# An antibody Fv against a KTSC domain-containing protein

The starting design is an antibody Fv whose heavy and light chains both rest on a KTSC domain-containing protein from Mesorhizobium.

Target: MPVQKAAALEPERYTVYCADDRIEVSFWDIEQMKVRAGSNVCQFQSYTSYSNALNFAQKNFGGEGATCSC

Starting design: VH: QVQLVESGGGVVQPGRSLRLSCAASGFTLSDYNMHWVRQTPDRGLEWVAIIKLKEGNPFYADSVKGRFTISRDNYKNTLYLQMNSLRAEDTAVYFCARLVAQKTSDDDFEYWGQGTLVTVSS VL: DIQMTQSPSTLSASVGDRVTITCRASQSIRRYLAWYQQKPGKAPKLLIYKASNLDTGVPSRFSGSGSGTEFTLTISGLQPDDFVTYYCLQDKNPFTFGQGTKVEIK

In silico complex, binder last:
């Protein structure tokens, strides 16, 4: 039987996506993002910190709103 | 038919803790993203927390992060908000809600409870 | 958090009027905006999602528009039941309500 800690919580997660040809950082998973932004969505990297996800988006793509493609 | 019923509100002193409950019927809680939203007459509506469907990843407003914990008991079909280190500004009516941020069909309806009052006062 | 500035705070109008309520976001939220109506003593009710999509059962006199940082809710031909409070909600990251607009009878 699995060891279970009292009320263990899943961590917050922020993922960098290309959604509708723009870079977007979101806490939604990829299936939810496809509902929000359309089926042309791909993901790059996830972080437990929103600012770390934004830094990744800035350094690698020019920030949220930058043009991208899947 | 879908119903959400909050309970556990009351008057507490600053620094104390309180746990709110939201009993759900007519649907399975873990199939939906579930939220806590609070309201005061002067500040209006303020979003507090979400617990995501299935996996249960929680997210919090900055004003409550580190002090409040959202959770659910899938057996009891009940949503919880554990509120620690309560402050006067936490005084509000607290609603649990099934919000439809990502509506995909006409059958995706929002549901809100009636609210439960929390008063944090010396 | 993304700040939402809703204007006006209070709006006086007559039955039959066309009114417009505005929300501005502190950064682009694309079309991730919803509008809510709240009657006294009741929970909020969703009107518009994804900036312009009417929720099921909402009368067609309600409409929404905008993207990016500026959004409007328009009520064409105000009815007596419309003299209540309206809120916008950004759901891009994570969730922020505007401060509300109370629509009052002139």
């Amino acid at each position: 039987m699995p060891v279970q800690k009292a009320a263990a919580l899943e961590p917050e997660r922020y993922t960098v996506y290309c959604a509708d040809d723009r870079i977007e950082v979101s806490f939604w998973d990829i299936e939810q993002m496809k509902v929000r932004a359309g089926s042309n969505v791909c993901q790059f990297q996830s972080y437990t910190s929103y600012s770390n996800a934004l830094n990744f988006a800035q350094k690698n793509f020019g920030g949220e709103g930058a043009t991208c493609s899947c | 038919q879908v119903q959400l019923v909050e309970s556990g509100g009351g008057v507490v002193q600053p620094g104390r803790s309180l746990r709110l409950s939201c009993a759900a019927s007519g649907f399975t809680l873990s199939d939906y993203n579930m939220h806590w939203v609070r309201q005061t007459p002067d500040r209006g509506l303020e979003w507090v927390a979400i617990i995501k469907l299935k996996e249960g990843n929680p997210f919090y407003a900055d004003s409550v992060k580190g002090r409040f914990t959202i959770s659910r008991d899938n057996y009891k079909n009940t949503l919880y908000l554990q509120m620690n280190s309560l402050r006067a500004e936490d005084t509000a009516v607290y609603f649990c809600a099934r919000l439809v941020a990502q509506k995909t069909s006409d059958d995706d309806f929002e549901y809100w409870g009636q609210g439960t009052l929390v008063t944090v006062s010396s | 958090d993304i700040q939402m500035t809703q204007s006006p705070s209070t709006l006086s109008a007559s039955v039959g009027d066309r009114v417009t309520i505005t929300c501005r976001a502190s950064q682009s939220i694309r079309r991730y905006l919803a509008w809510y109506q709240q009657k006294p003593g009741k929970a909020p009710k969703l009107l518009i999602y994804k900036a312009s999509n009417l929720d099921t059962g909402v009368p067609s006199r309600f409409s929404g528009s905008g993207s990016g940082t500026e959004f409007t809710l328009t009520i064409s031909g105000l009815q007596p039941d419309d003299f209540v409070t309206y809120y916008c909600l950004q759901d891009k990251n994570p969730f922020t309500f505007g401060q509300g607009t109370k629509v009052e009878i002139k």

All structures and outcomes here are computed, not measured. Residues are numbered sequentially along each chain.

The heavy chain lays CDR-H2 across target Glu12, Tyr14, Phe27 and Trp28, while CDR-H3 meets the helix carrying target Val35 and Arg36. The light chain also gathers around Arg36 and forms salt bridges with target Asp20, Glu24 and Glu64. Each trial edits the template, meaning the best design so far, and is judged against it.

## Around target Arg36 and Tyr50

Trial 1 puts asparagine in place of heavy-chain Ala101 and phenylalanine in place of light-chain Tyr32. The pair is computed to be unfavorable and is dropped. The asparagine, in CDR-H3, settles against target Trp28. The phenylalanine, in CDR-L1, stays on target Arg36 but lacks the hydroxyl that bonded to Glu24, a plausible source of the cost.

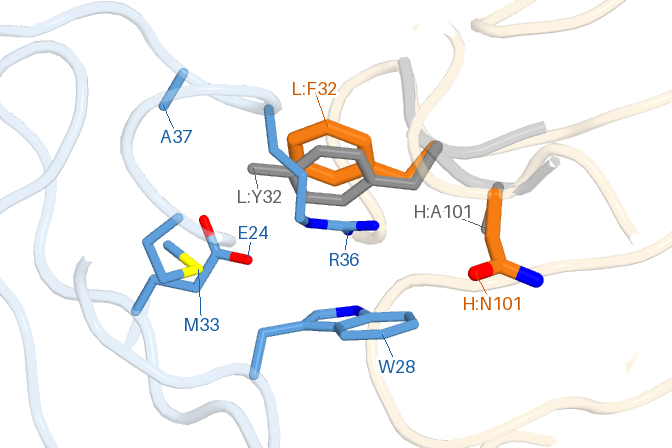
Phenylalanine for light-chain Tyr32 and asparagine for heavy-chain Ala101, with old side chains gray, new ones orange, and target Glu24, Trp28 and Arg36 blue. Here and below, any dashes link polar atoms that lie close in one sampled model; the text follows the consensus of the predictions, so the two can differ.

In trial 2, histidine in place of light-chain Asn93 is expected to help, and it enters the template. This CDR-L3 residue gives up a hydrogen bond to target Tyr50 but now lies against both Tyr50 and Tyr14. A flat, polar ring probably suits these tyrosines better than a small amide does.

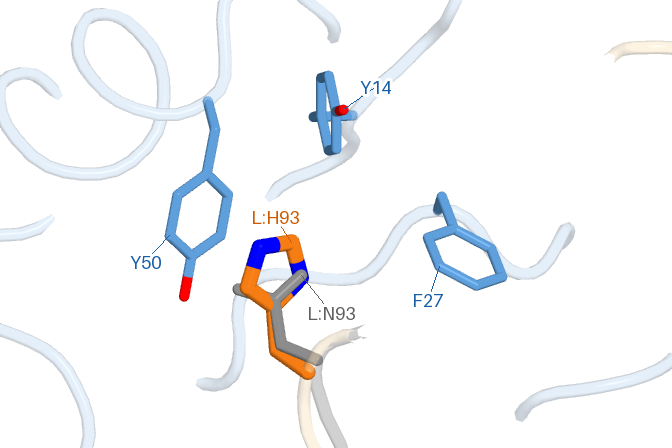
Histidine for light-chain Asn93, beside target Tyr14, Phe27 and Tyr50.

## The edges of the site

Trial 3 combines leucine in place of heavy-chain Thr104 with tyrosine in place of light-chain Arg30. The result is computed to be favorable, and both are kept. Leucine offers target Val35 a more hydrophobic neighbor. Tyrosine trades salt bridges with target Asp20 and Glu24 for a hydrogen bond to Asp20 and contact with Arg22, perhaps easing repulsion between arginines. Neither edit can be credited alone.

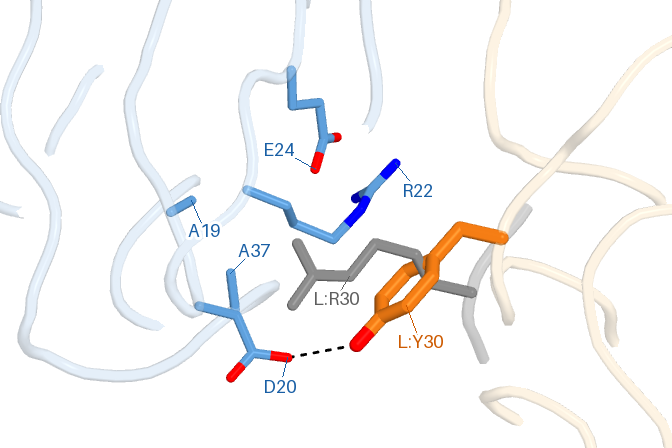
Tyrosine for light-chain Arg30, near target Asp20, Arg22 and Glu24.

Histidine in place of heavy-chain Pro58, in trial 4, is computed to be neutral, so proline stays. Proline only grazes target Glu10 and Glu12, whereas histidine reaches Ala8 and bonds to its backbone. This peripheral contact appears to add little.

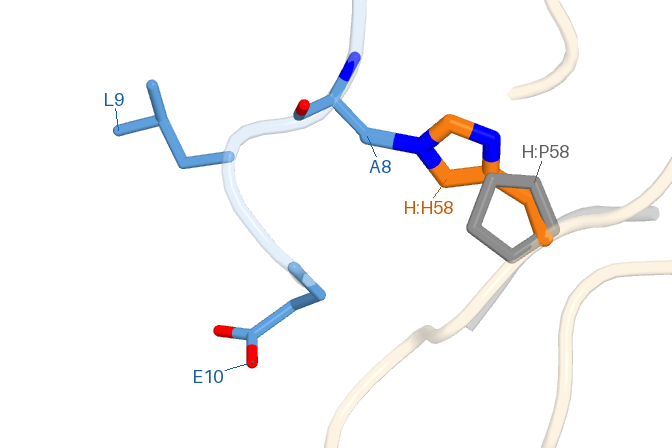
Histidine for heavy-chain Pro58, alongside target Ala8, Leu9 and Glu10.

## Along target Glu24 to Trp28

Trial 5 sets leucine in place of heavy-chain Lys52 and asparagine in place of light-chain His93. Together they are expected to hurt, and the template stands. Leucine, in CDR-H2, exchanges a hydrogen bond to the backbone of target Phe27 for nonpolar contact with that residue, while staying on Trp28. Asparagine loses touch with target Tyr14. This trial alone cannot separate the effects.

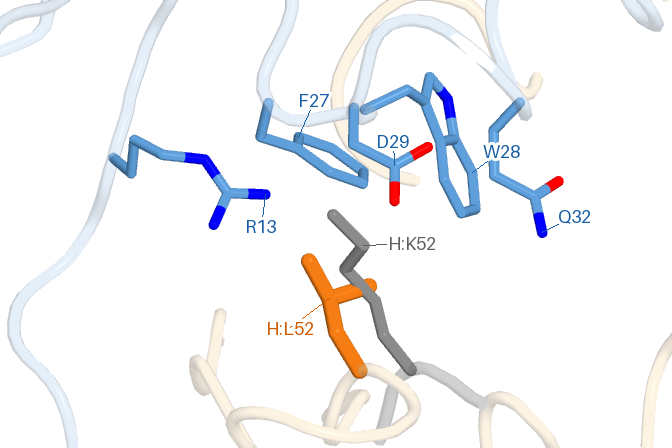
Leucine for heavy-chain Lys52, near target Arg13, Phe27 and Trp28.

In trial 6, tryptophan in place of light-chain Lys92 is computed to be unfavorable and is not kept. Lysine forms a salt bridge with target Glu64 and hydrogen bonds to Tyr50 and the Val25 backbone. The indole leans on target Glu24 and Glu64 without replacing those bonds, suggesting that this acidic patch prefers a cation to bulk.

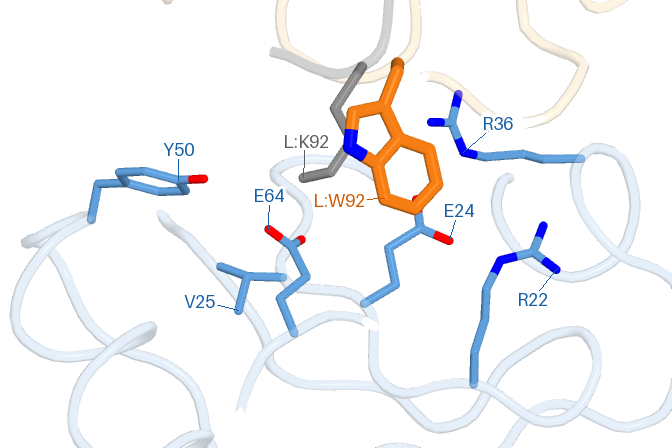
Tryptophan for light-chain Lys92, among target Glu24, Val25, Tyr50 and Glu64.

Trial 7 introduces leucine in place of both heavy-chain Lys52 and Lys103. The edits are expected to help, and both join the template. Leu52 again covers target Phe27 and Trp28. In CDR-H3, where Lys103 merely brushed target Val35, Leu103 nestles against Trp28, Gln32 and Arg36, although heavy-chain Leu104 leaves Val35. Better burial of target Trp28 may explain the joint gain.

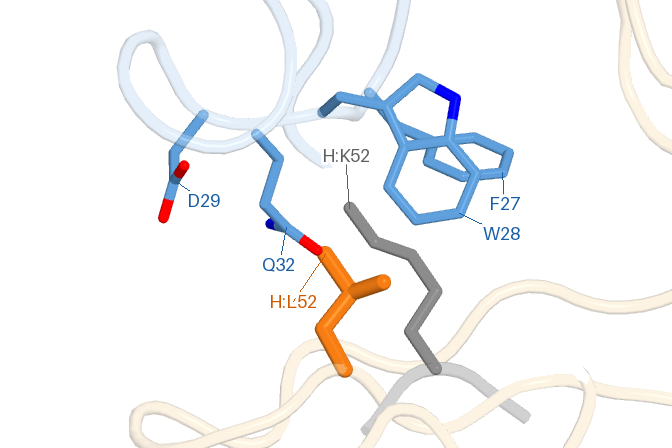
Leucine for heavy-chain Lys52, with target Phe27, Trp28 and Gln32.

## CDR-H2 and the target's aromatic residues

Trial 8 has arginine in place of heavy-chain Phe59 and asparagine in place of light-chain Tyr32. This is computed to be strongly unfavorable and is discarded. Arginine stays by target Glu12 but abandons Tyr14 and Phe27, while the short asparagine scarcely reaches target Glu24 and Arg36. The binder also shifts on the target, possibly because both chains lose aromatic support.

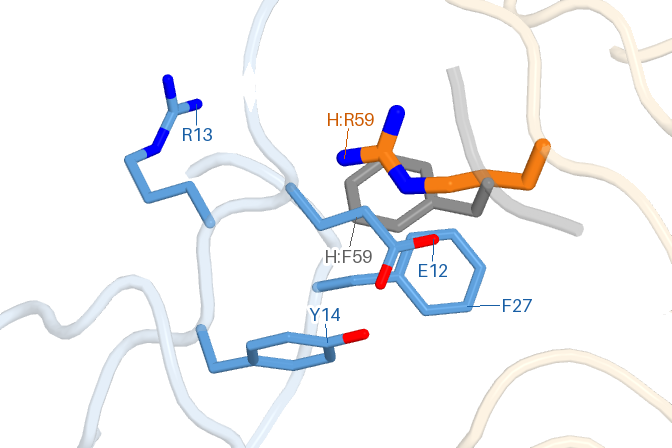
Arginine for heavy-chain Phe59, near target Glu12, Tyr14 and Phe27.

With isoleucine in place of both heavy-chain Leu52 and Leu53, trial 9 is expected to make little difference, and the leucines remain. Position 52 still covers target Phe27 and Trp28, and position 53 still skims Gln32. The altered branching seems to be tolerated.

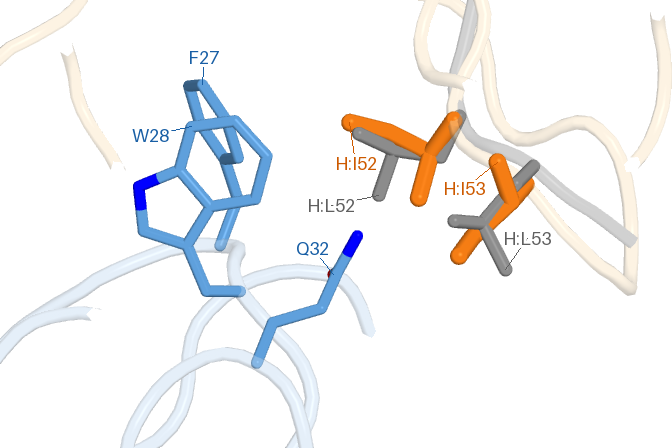
Isoleucines for heavy-chain Leu52 and Leu53, beside target Phe27, Trp28 and Gln32.

Trial 10 tests asparagine in place of light-chain His93 alone. The edit is expected to hurt, so histidine is retained. Contact with target Tyr50 survives, but contact with Tyr14 goes. This mirrors trial 2 and suggests that the same reversal contributes to the loss in trial 5.

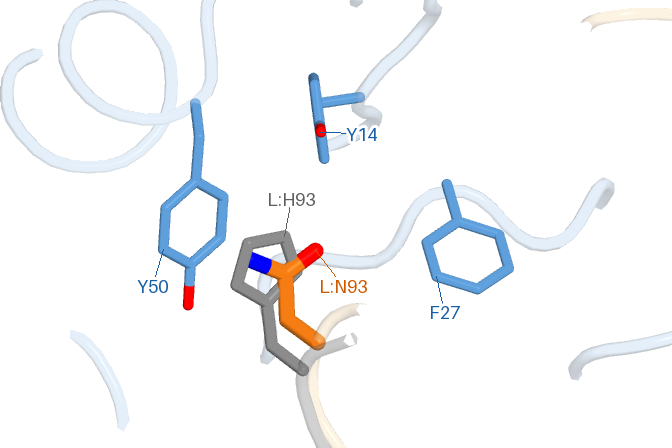
Asparagine for light-chain His93, beside target Tyr14, Phe27 and Tyr50.

## Either side of target Arg36

Trial 11 brings phenylalanine in place of light-chain Tyr30 and arginine in place of light-chain Asp91. The computed effect is neutral, and neither is adopted. Phenylalanine loses a hydrogen bond to the backbone of target Gly65 but spreads over Arg22, Glu24, Glu64 and Gly65. Position 91 forfeits its salt bridge with target Arg36, though its backbone still bonds there. The wider ring contact may offset that loss.

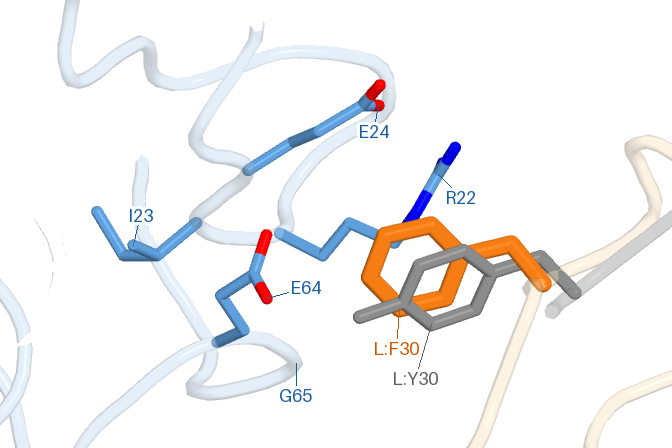
Phenylalanine for light-chain Tyr30, among target Arg22, Glu24, Glu64 and Gly65.

In trial 12, methionine in place of heavy-chain Leu53 and arginine in place of heavy-chain Leu103 are together expected neither to help nor to hurt, leaving the template unchanged. Methionine hardly reaches target Gln32. Arginine withdraws from target Trp28, Gln32 and Arg36, and light-chain Asp91 loses its salt bridge. The contacts do not explain why this costs so little.

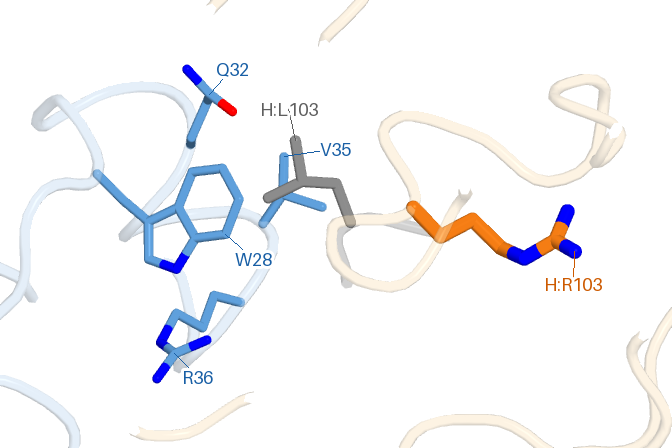
Arginine for heavy-chain Leu103, near target Trp28, Gln32, Val35 and Arg36.

## The target loop around Pro11

Trial 13 puts aspartate in place of heavy-chain Glu55 and isoleucine in place of heavy-chain Phe59. It is computed to be about even with the template, which stays. The shorter acid loses the salt bridge with target Arg13. Isoleucine leaves target Glu12 and Tyr14 but meets Arg13 and holds Phe27, which may be sufficient.

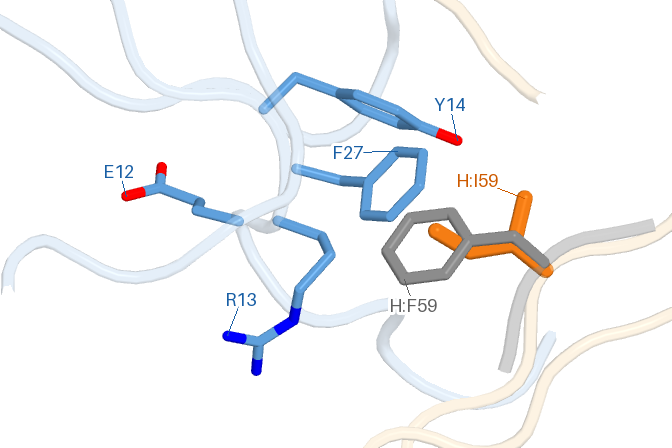
Isoleucine for heavy-chain Phe59, with target Glu12, Arg13, Tyr14 and Phe27.

Glutamine in place of heavy-chain Asn57 and tryptophan in place of light-chain Asp91 make up trial 14. They are expected to hurt greatly and are set aside. Glutamine loses the hydrogen bond to the backbone of target Pro11. Tryptophan presses on target Arg36 without balancing its charge, and light-chain Lys92 now lies close to that arginine. Crowding and repulsion are plausible causes.

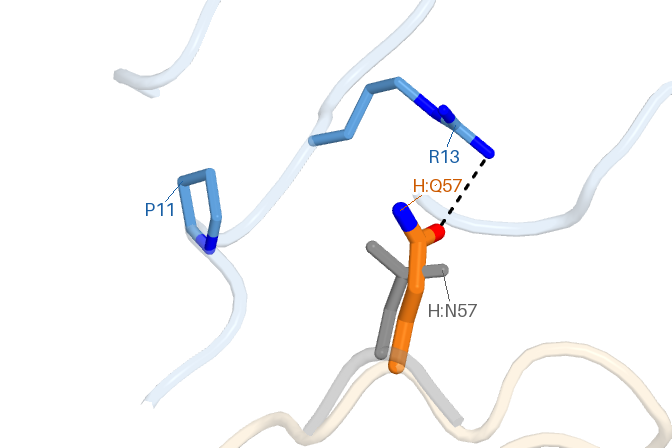
Glutamine for heavy-chain Asn57, near target Pro11 and Arg13.

Trial 15 repeats glutamine in place of heavy-chain Asn57, now with leucine in place of heavy-chain Phe59. No appreciable change is predicted, and the template holds. The bond to target Pro11 is again lost, while leucine keeps only the Phe27 contact. Glutamine is tolerated here, which points toward tryptophan as the larger problem in trial 14.

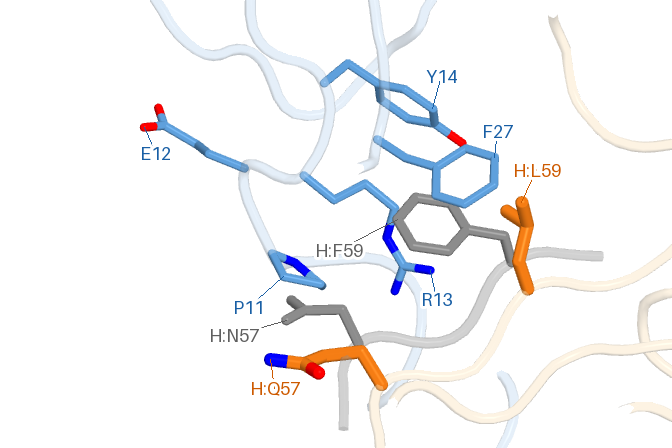
Leucine for heavy-chain Phe59 and glutamine for heavy-chain Asn57, near target Pro11, Arg13 and Phe27.

## The light-chain side of the interface

Trial 16 pairs threonine in place of heavy-chain Asn33 with glutamate in place of light-chain Lys50. Computed to be highly unfavorable, the pair is dropped. Threonine, in CDR-H1, swaps a hydrogen bond to target Gln32 for contact with Trp28. In CDR-L2, lysine donates hydrogen bonds to the backbone of target Val35 and Arg36, which glutamate cannot do. Carbonyls near the end of a helix generally favor a positive partner, so the charge reversal is the likelier cause.

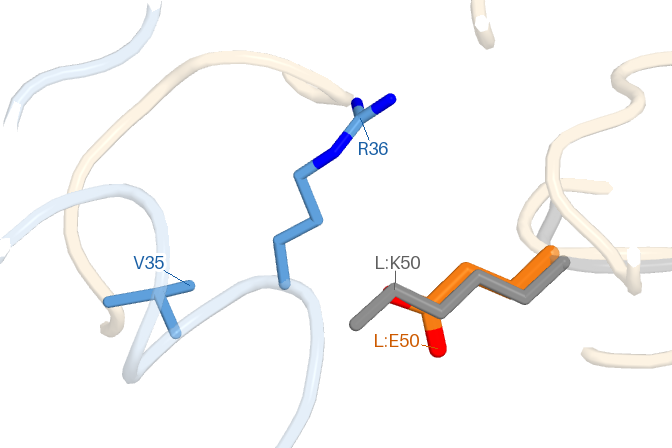
Glutamate for light-chain Lys50, beside target Val35 and Arg36.

In trial 17, serine in place of heavy-chain Leu53 accompanies glutamate in place of light-chain Tyr32. The combination is expected to hurt severely and is not carried forward. Serine gains a hydrogen bond to target Gln32, and glutamate a salt bridge with Arg36. However, tyrosine's ring and its bonds to target Arg22 and Glu24 are gone, and the new acid sits near Glu24. These costs probably outweigh the gains.

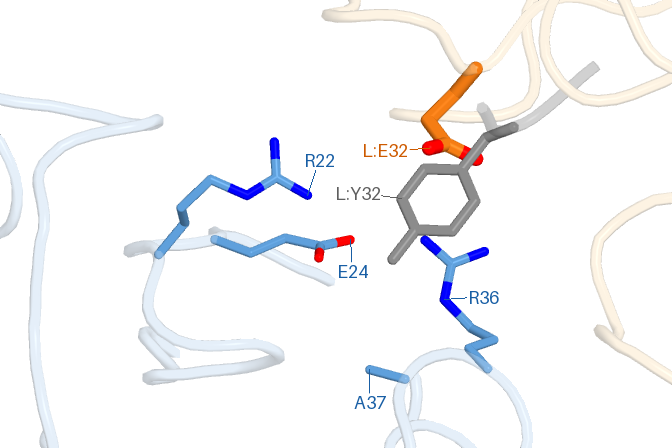
Glutamate for light-chain Tyr32, among target Arg22, Glu24 and Arg36.

Trial 18 uses methionine in place of heavy-chain Leu52 and phenylalanine in place of light-chain His93. The outcome is computed to be very unfavorable, and the template is kept. Methionine still covers target Phe27 and Trp28. Phenylalanine engages target Arg13, Tyr14 and Phe27 but leaves Tyr50. That departure may matter, though the contacts do not account for so large a loss.

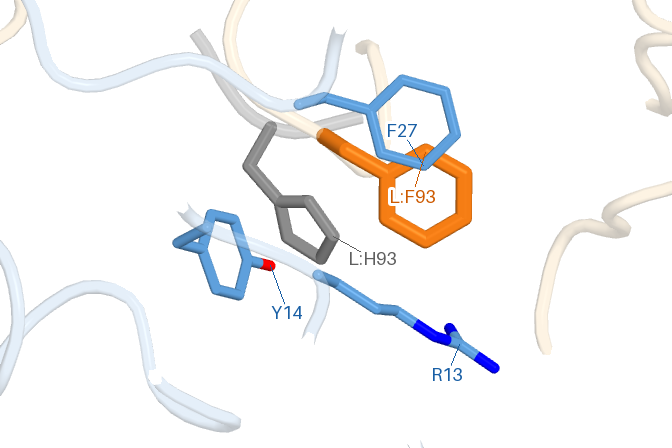
Phenylalanine for light-chain His93, near target Arg13, Tyr14 and Phe27, with the old binder laid onto the new pose.

## The whole interface

The best design is the template from trial 7, computed to be far more favorable than the start, with a confidently predicted interface. It carries leucine at heavy-chain positions 52, 103 and 104, along with light-chain Tyr30 and His93.

Final design: VH: QVQLVESGGGVVQPGRSLRLSCAASGFTLSDYNMHWVRQTPDRGLEWVAIILLKEGNPFYADSVKGRFTISRDNYKNTLYLQMNSLRAEDTAVYFCARLVAQLLSDDDFEYWGQGTLVTVSS VL: DIQMTQSPSTLSASVGDRVTITCRASQSIYRYLAWYQQKPGKAPKLLIYKASNLDTGVPSRFSGSGSGTEFTLTISGLQPDDFVTYYCLQDKHPFTFGQGTKVEIK

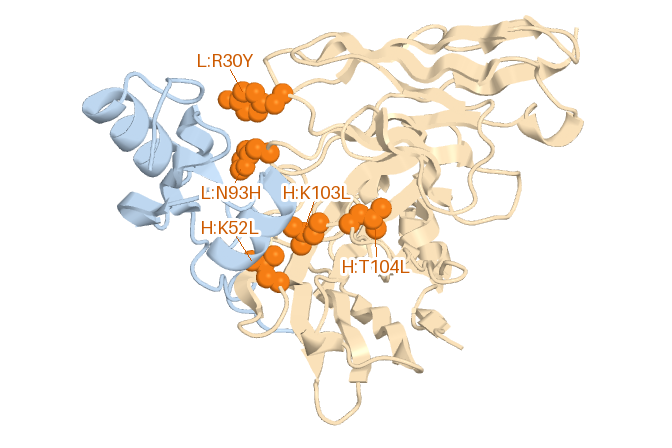
The final complex, with the target pale blue, the binder pale orange, and side chains that differ from the start as orange spheres.

On the light chain, the predictions favor closely matched polar chemistry. The clearest evidence, from single edits, supports His93 against target Tyr14 and Tyr50, and Lys92 beside target Glu64 and the Val25 backbone. Paired edits suggest keeping light-chain Tyr32, whose ring and hydroxyl span target Arg36 and Glu24, and light-chain Lys50 as a donor to the helix backbone.

On the heavy chain, they favor hydrophobic cover for target Phe27 and Trp28: leucine or isoleucine at position 52, and phenylalanine, leucine or isoleucine at 59. Heavy-chain Leu103 extends that cover but appears replaceable, and heavy-chain positions 53, 55, 57 and 58 accept some variation.

The predictions argue against tryptophan at light-chain 92 and asparagine at 93. Less certainly, because the edits come in pairs, they disfavor acids at light-chain 32 or 50, tryptophan at light-chain 91, phenylalanine at light-chain 93 and arginine at heavy-chain 59. Overall, they favor a binder that covers the target's aromatic residues while preserving the polar network around its Glu24, Arg36 and Glu64.